Editing a minibinder against a HEAT repeat protein

The target was a HEAT repeat domain-containing protein from Hymenobacteraceae.

Target sequence: MTTAEFQALLTEGKPKSKGHADEAALFILENGEDLLAALWPCLFDLNPGVRSRAAHVVEAVAKKQPSWFKPYQNEILENLALPELDPAFYFFIPSLLGLLHWSDEEVPTVVDRLQYWLQYLDHQFVKVFCLQSLTDLARQQPWLKQEVEELMHHHMAKGGKAINARGRMLLKILAKL

Starting minibinder sequence: SPLNDDEKSSAEFEIAVAEYMIEVLEDPDANQDTYPFVRRALAHDGLPELMEMFGTVDFKSLIAELKKMIKEKEKRIAE

Backbone model:
Amino acid sequence: MTTAEFQALLTEGKPKSKGHADEAALFILENGEDLLAALWPCLFDLNPGVRSRAAHVVEAVAKKQPSWFKPYQNEILENLALPELDPAFYFFIPSLLGLLHWSDEEVPTVVDRLQYWLQYLDHQFVKVFCLQSLTDLARQQPWLKQEVEELMHHHMAKGGKAINARGRMLLKILAKL
Amino acid sequence: SPLNDDEKSSAEFEIAVAEYMIEVLEDPDANQDTYPFVRRALAHDGLPELMEMFGTVDFKSLIAELKKMIKEKEKRIAE
Repeated sequence: MTTAEFQALLTEGKPKSKGHADEAALFILENGEDLLAALWPCLFDLNPGVRSRAAHVVEAVAKKQPSWFKPYQNEILENLALPELDPAFYFFIPSLLGLLHWSDEEVPTVVDRLQYWLQYLDHQFVKVFCLQSLTDLARQQPWLKQEVEELMHHHMAKGGKAINARGRMLLKILAKL
Repeated sequence: SPLNDDEKSSAEFEIAVAEYMIEVLEDPDANQDTYPFVRRALAHDGLPELMEMFGTVDFKSLIAELKKMIKEKEKRIAE
């Protein structure tokens, strides 16, 4: 499947829908990591629907095959995980950072990016996914546990219903680390 | 049977997701960019039954199901 074929597939669908993003993700998972190179330009498509559906595909593949993303991890930090998130990526890039494996040298940058969005993006569910990803990172790098617990309490103290409900669940996970 | 603490927290999060989804669905200016919020909230910790309905029913019907689900979960939490 070429980039143009992925673009055509991800253009289809009703407004506010995932369209064929799950089919694209399954096709990549079944046919191998080389297809990520063909999908990748769709993240920069002029159509925001294609960008958001491509981000969905990336997240779905990363959940199953995080190691396939090693060649892209610098580009994710430099070109996708920017302080000013593209609205098409609000839930996907914050969540993606917790799904991938980062070197000890990269982890501080990943944490700083998640913490920036926690502090400066006025969006309760983006904050929830940042806290989830920080917890996922603490599972992989246990030395993060205390910092993540402090961030959790800080944001729950001023957060809304979603942050508090998810935060209670995440604190239980952190306590067991 | 009554919900334990974990089940209550999960139900409260699902209510927050459903309330946000109703807000997005009722916004006539919402565009394709709101898809990540609705899709991610439902897919990650959301309401699997509603994921199957999304894109196959009209928005009024989906909002009605979300409101019904909120009431049922609120009742379960209060038990």

All structures and binding changes here were computed by a structure prediction model, and none was measured.

Round 1 changed Ser9 to Tyr in the binder's first helix, and the predicted effect on binding was neutral. The serine had hydrogen-bonded to the target's Arg168 and rested against Met169. The tyrosine simply lay against Arg168, so ring packing may have made up for the lost contacts. The starting design remained the baseline.

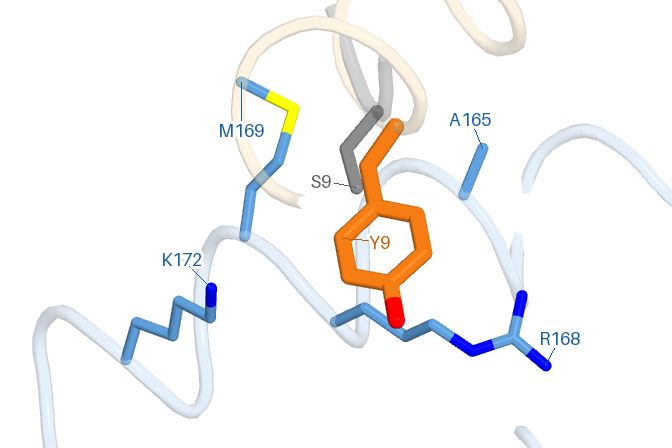
Ser9 to Tyr, with the old side chain in gray, the new one in orange, and target residues Ala165, Arg168, Met169 and Lys172 in blue. In every panel, a dashed line is a polar contact in that particular model; the text counts only contacts that most of the models share.

With Glu12 to Arg, a turn along the same helix, the round 2 variant was predicted to bind far worse. The glutamate had formed a salt bridge with the target's Arg168, and after the edit the binder could not be placed reliably. The likely cause was that a pair of opposite charges had become two positive ones. Glu12 stayed.

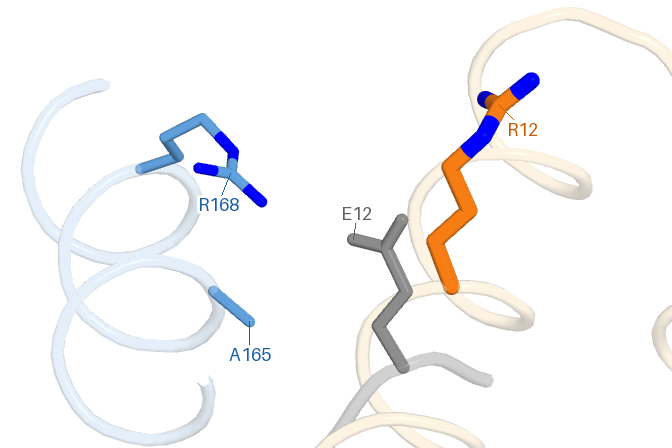
Glu12 to Arg, with target residues Ala165 and Arg168.

Round 3 tested Ala30 to Tyr in a binder loop, giving a design expected to bind about as tightly as the baseline. The alanine had only grazed the target's Lys16, whereas the tyrosine packed against it. However, the binder's Gln32 lost its hydrogen bond to that lysine's backbone, perhaps cancelling any benefit. The edit was dropped.

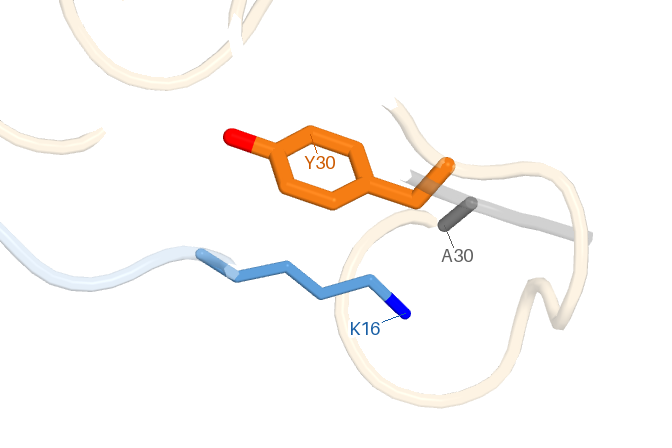
Ala30 to Tyr, with target residue Lys16.

In round 4, Asp45 to Phe in the binder's second helix was favorable for predicted binding. The aspartate had made a salt bridge with the target's Arg166. The phenylalanine packed against that arginine as well as Val128, Phe129 and Gln132, suggesting that this partly hydrophobic patch suited a ring better than a charge. The binder also shifted, bringing its Phe37 onto the target's Val126 and its Arg39 to the target's Ser17, so the gain may not have been purely local. This became the baseline.

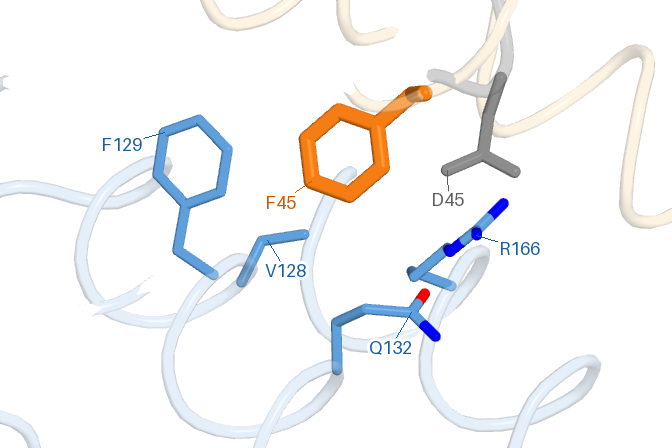
Asp45 to Phe, with target residues Val128, Phe129, Gln132 and Arg166.

For round 5's edit next door, His44 to Phe, modelled binding was about the same. The histidine had touched the target's Ser95 and Phe129. The phenylalanine kept both, reached Lys63, Leu99 and Gln132, and hydrogen-bonded to Lys63 through its backbone. The contacts did not explain why the wider footprint brought no gain, and His44 was retained.

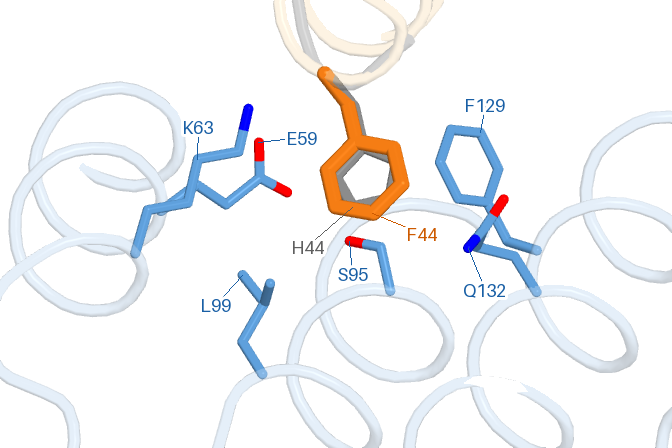
His44 to Phe, with target residues Glu59, Lys63, Ser95, Leu99, Phe129 and Gln132.

Round 6 evaluated Arg40 to Asn, also in the second helix, and the binder roughly matched the baseline in predicted affinity. The arginine had formed a salt bridge with the target's Glu59, bonded to the backbone of Phe91 and leaned on Ala55 and Phe92. The shorter asparagine instead hydrogen-bonded to the target's His56. The salt bridge thus seemed dispensable, but the edit was not kept.

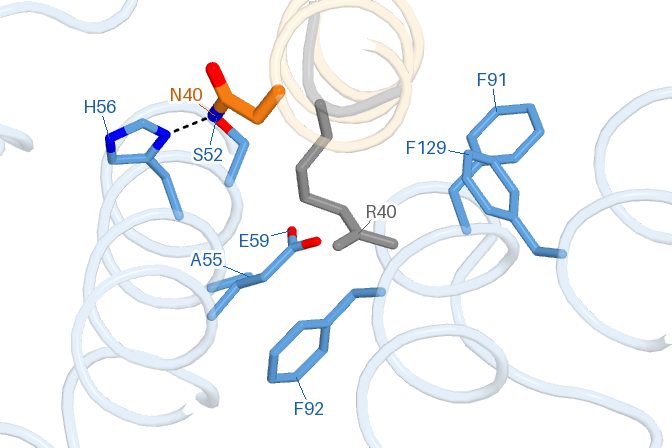
Arg40 to Asn, with target residues including Ala55, His56, Glu59, Phe91 and Phe92.

Round 7 changed the binder's neighboring Ala41 to Ile, with a favorable effect on computed binding. The alanine had reached only the target's Phe129, while the isoleucine met both Phe125 and Phe129. Its branched hydrocarbon probably filled spare room beside the two rings. Ile41 joined Phe45 in the baseline.

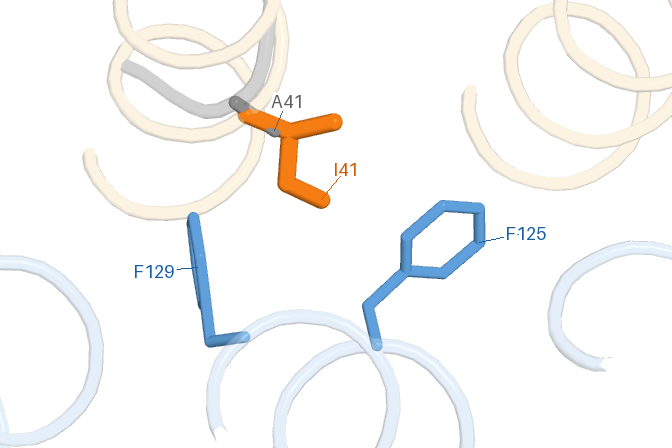
Ala41 to Ile, with target residues Phe125 and Phe129.

With Ile41 to Trp at that same position, the round 8 variant was predicted to bind far worse. Like the isoleucine, the tryptophan touched the target's Phe125 and Phe129, so its partners alone did not explain the drop. Elsewhere, hydrogen bonds from the binder's Arg39 and His44 to the target's Pro15 and Lys63, respectively, disappeared as other contacts formed. The bulky indole may have disturbed how the helix sat. Ile41 stayed.

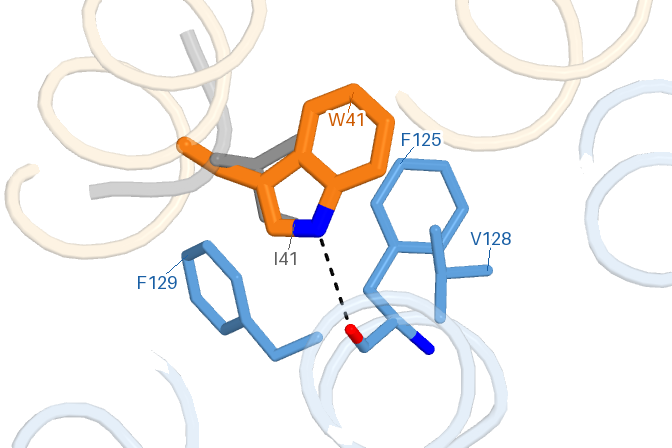
Ile41 to Trp, with target residues Phe125, Val128 and Phe129.

Round 9 tried His44 to Phe with Ile41 now present, and the binder was modelled as about equally tight. The ring gave up the histidine's hydrogen bond to the target's Glu59 and added packing against Lys63 and Gln132, while the binder's Phe45 lost touch with Gln132. It looked like an even trade, and the baseline stood.

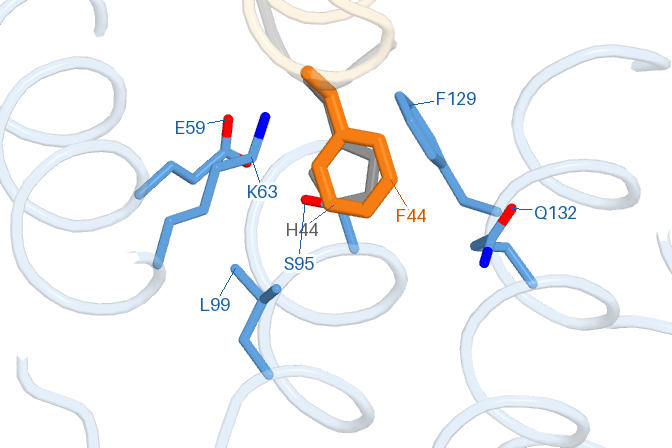
His44 to Phe, with target residues Glu59, Lys63, Ser95, Leu99, Phe129 and Gln132.

In round 10, Ala16 to Ser in the binder's first helix was neutral for predicted binding. Both small side chains nestled against the target's Lys161 and Ala162, and the added hydroxyl found no hydrogen-bond partner on the target. The alanine was retained.

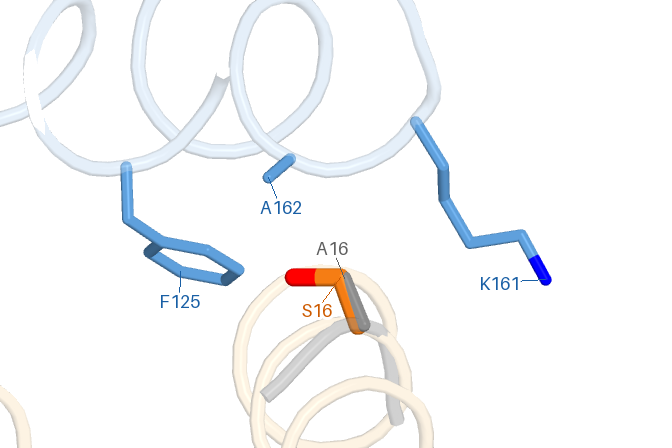
Ala16 to Ser, with target residues Phe125, Lys161 and Ala162.

For Ser9 to Lys in round 11, computed binding hardly differed. In this baseline the binder's serine touched the target's Met169, and the longer lysine reached Arg168 too. With serine, tyrosine and lysine all faring alike, this first-helix position appeared tolerant of both size and charge. The edit was set aside.

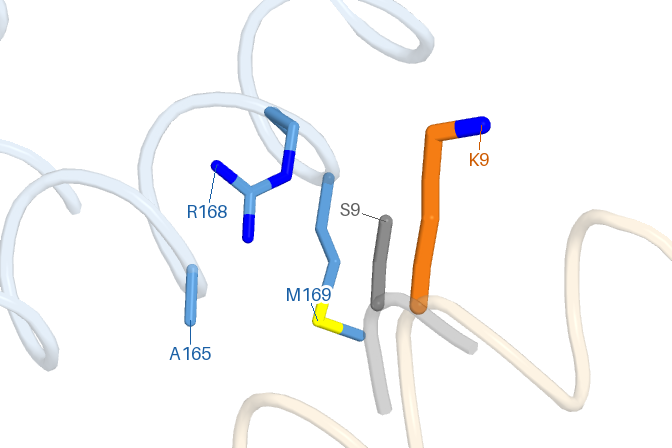
Ser9 to Lys, with target residues Ala165, Arg168 and Met169.

Round 12 examined Tyr35 to Trp in the binder's second helix, and expected affinity stayed level with the baseline. Either ring lay against the target's Lys16, whose long side chain offers a surface for aromatic packing. The binder's Arg39 gained a hydrogen bond to that lysine's backbone, without evident benefit. Tyr35 remained.

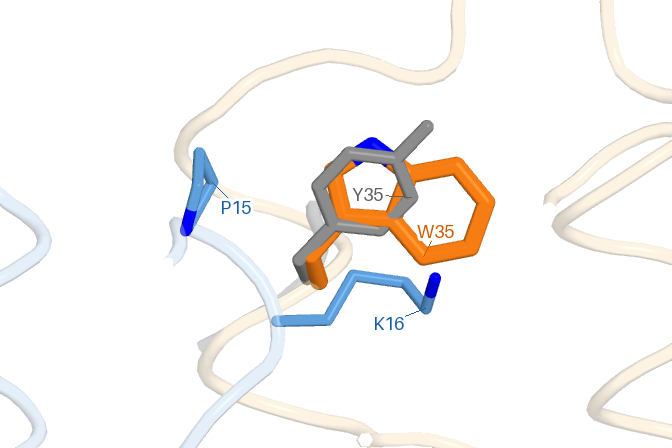
Tyr35 to Trp, with target residues Pro15 and Lys16.

Round 13 changed Gly55 to Glu in the binder's third helix, with a neutral predicted effect. The glycine had scarcely met the target's Lys16 and Ser17, whereas the glutamate packed against Ser17 and hydrogen-bonded to the backbone of Lys18. The binder's Tyr35 meanwhile lost contact with that loop's Lys16, possibly offsetting the gains. The edit was not carried forward.

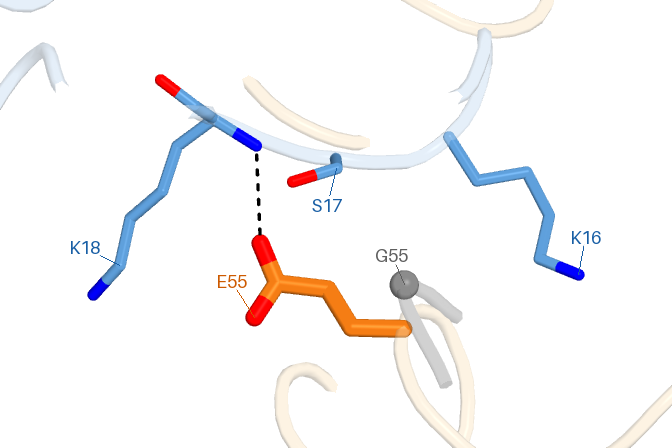
Gly55 to Glu, with target residues Lys16, Ser17 and Lys18.

With Val57 to Met, in the loop after that helix, the round 14 variant was predicted to bind better. The valine had only brushed the target's Lys16, but the methionine hydrogen-bonded to it through its own backbone. The binder's Leu25 and Arg39 also gained contacts with that lysine, although a salt bridge from its Asp33 to the target's Arg51 was lost. The unbranched side chain may have helped indirectly, by letting the binder's loop settle differently. Met57 entered the baseline.

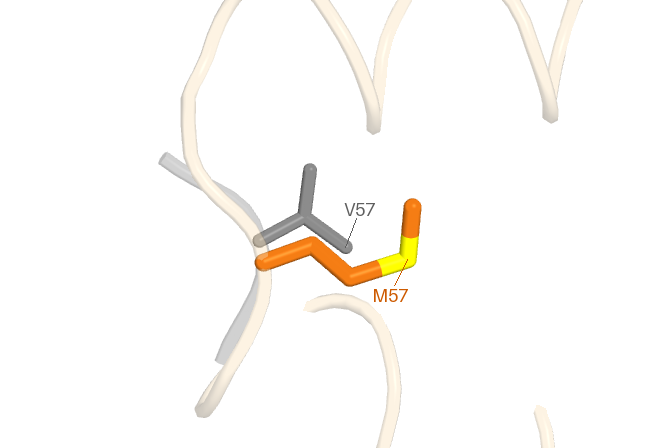
Val57 to Met, with no target residue near enough to be drawn.

Round 15 tested Pro36 to Gly in the second helix, and the binder was predicted to be tighter than the baseline. The proline had pressed against the target's Ser52, which the glycine hardly reached. Elsewhere, the binder's Gln32 gained packing against the target's Pro15 and Gly49, and its Asp6 against the target's Lys172. Removing the rigid ring may have let the helix seat more comfortably. Gly36 was kept.

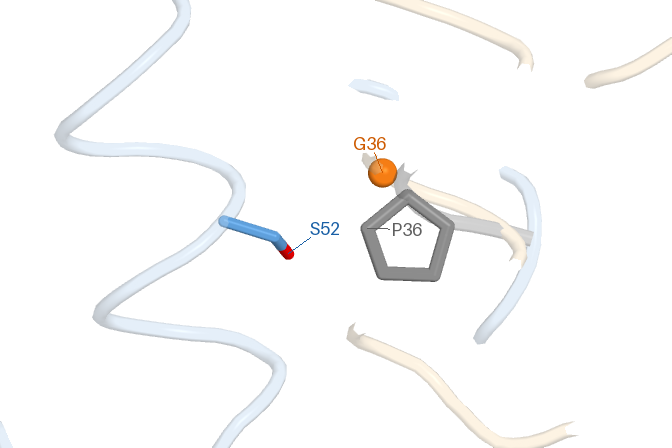
Pro36 to Gly, with target residue Ser52.

In round 16, the binder's Phe45 to Trp was neutral for modelled binding. The tryptophan covered the same target patch of Val128, Phe129, Gln132 and Arg166 and added a hydrogen bond to Gln132, while the binder's Phe13 lost contact with Val128. Either aromatic ring seemed to serve on this part of the second helix, and Phe45 stayed.

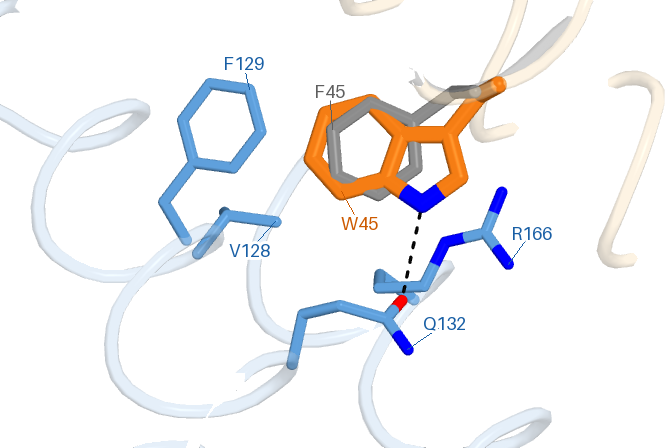
Phe45 to Trp, with target residues Val128, Phe129, Gln132 and Arg166.

The best design in the series was that of round 15, combining Asp45 to Phe, Ala41 to Ile, Val57 to Met and Pro36 to Gly. It was predicted to bind far better than the start, with a confidently modelled interface.

Final sequence: SPLNDDEKSSAEFEIAVAEYMIEVLEDPDANQDTYGFVRRILAHFGLPELMEMFGTMDFKSLIAELKKMIKEKEKRIAE

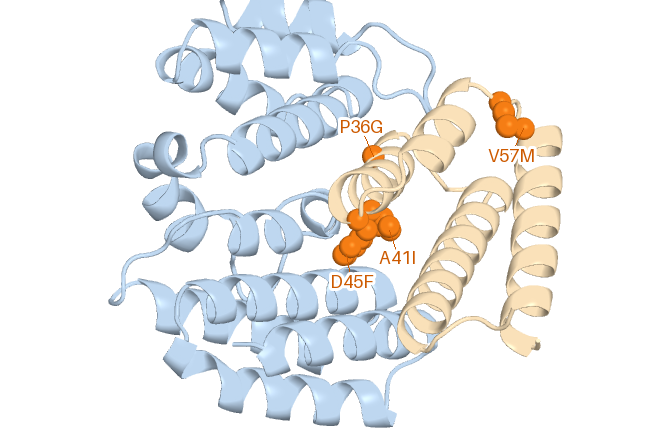
The final complex, with the target in pale blue, the binder in pale orange, and side chains that differ from the start as orange spheres.

Overall, the predictions favored a hydrophobic binder face over the target's Phe125 and Phe129. The binder's Phe13, Val17, Tyr20 and Phe37 packed there, though none was edited. Beside them, position 41 did best with a medium-sized aliphatic side chain, and position 45 with an aromatic ring. At the edge, the predictions favored an acidic residue at binder position 12, facing the target's Arg168. They also preferred glycine to proline at 36, and methionine to valine at 57, whose backbone joined the binder's Arg39 in holding the target's Lys16 loop.

The choices to avoid, on these predictions, were a positive charge at binder position 12 and a side chain as bulky as tryptophan at 41. The edits tried at 9, 16, 30, 35, 40, 44 and 55 made little difference to computed binding, even when they added contacts.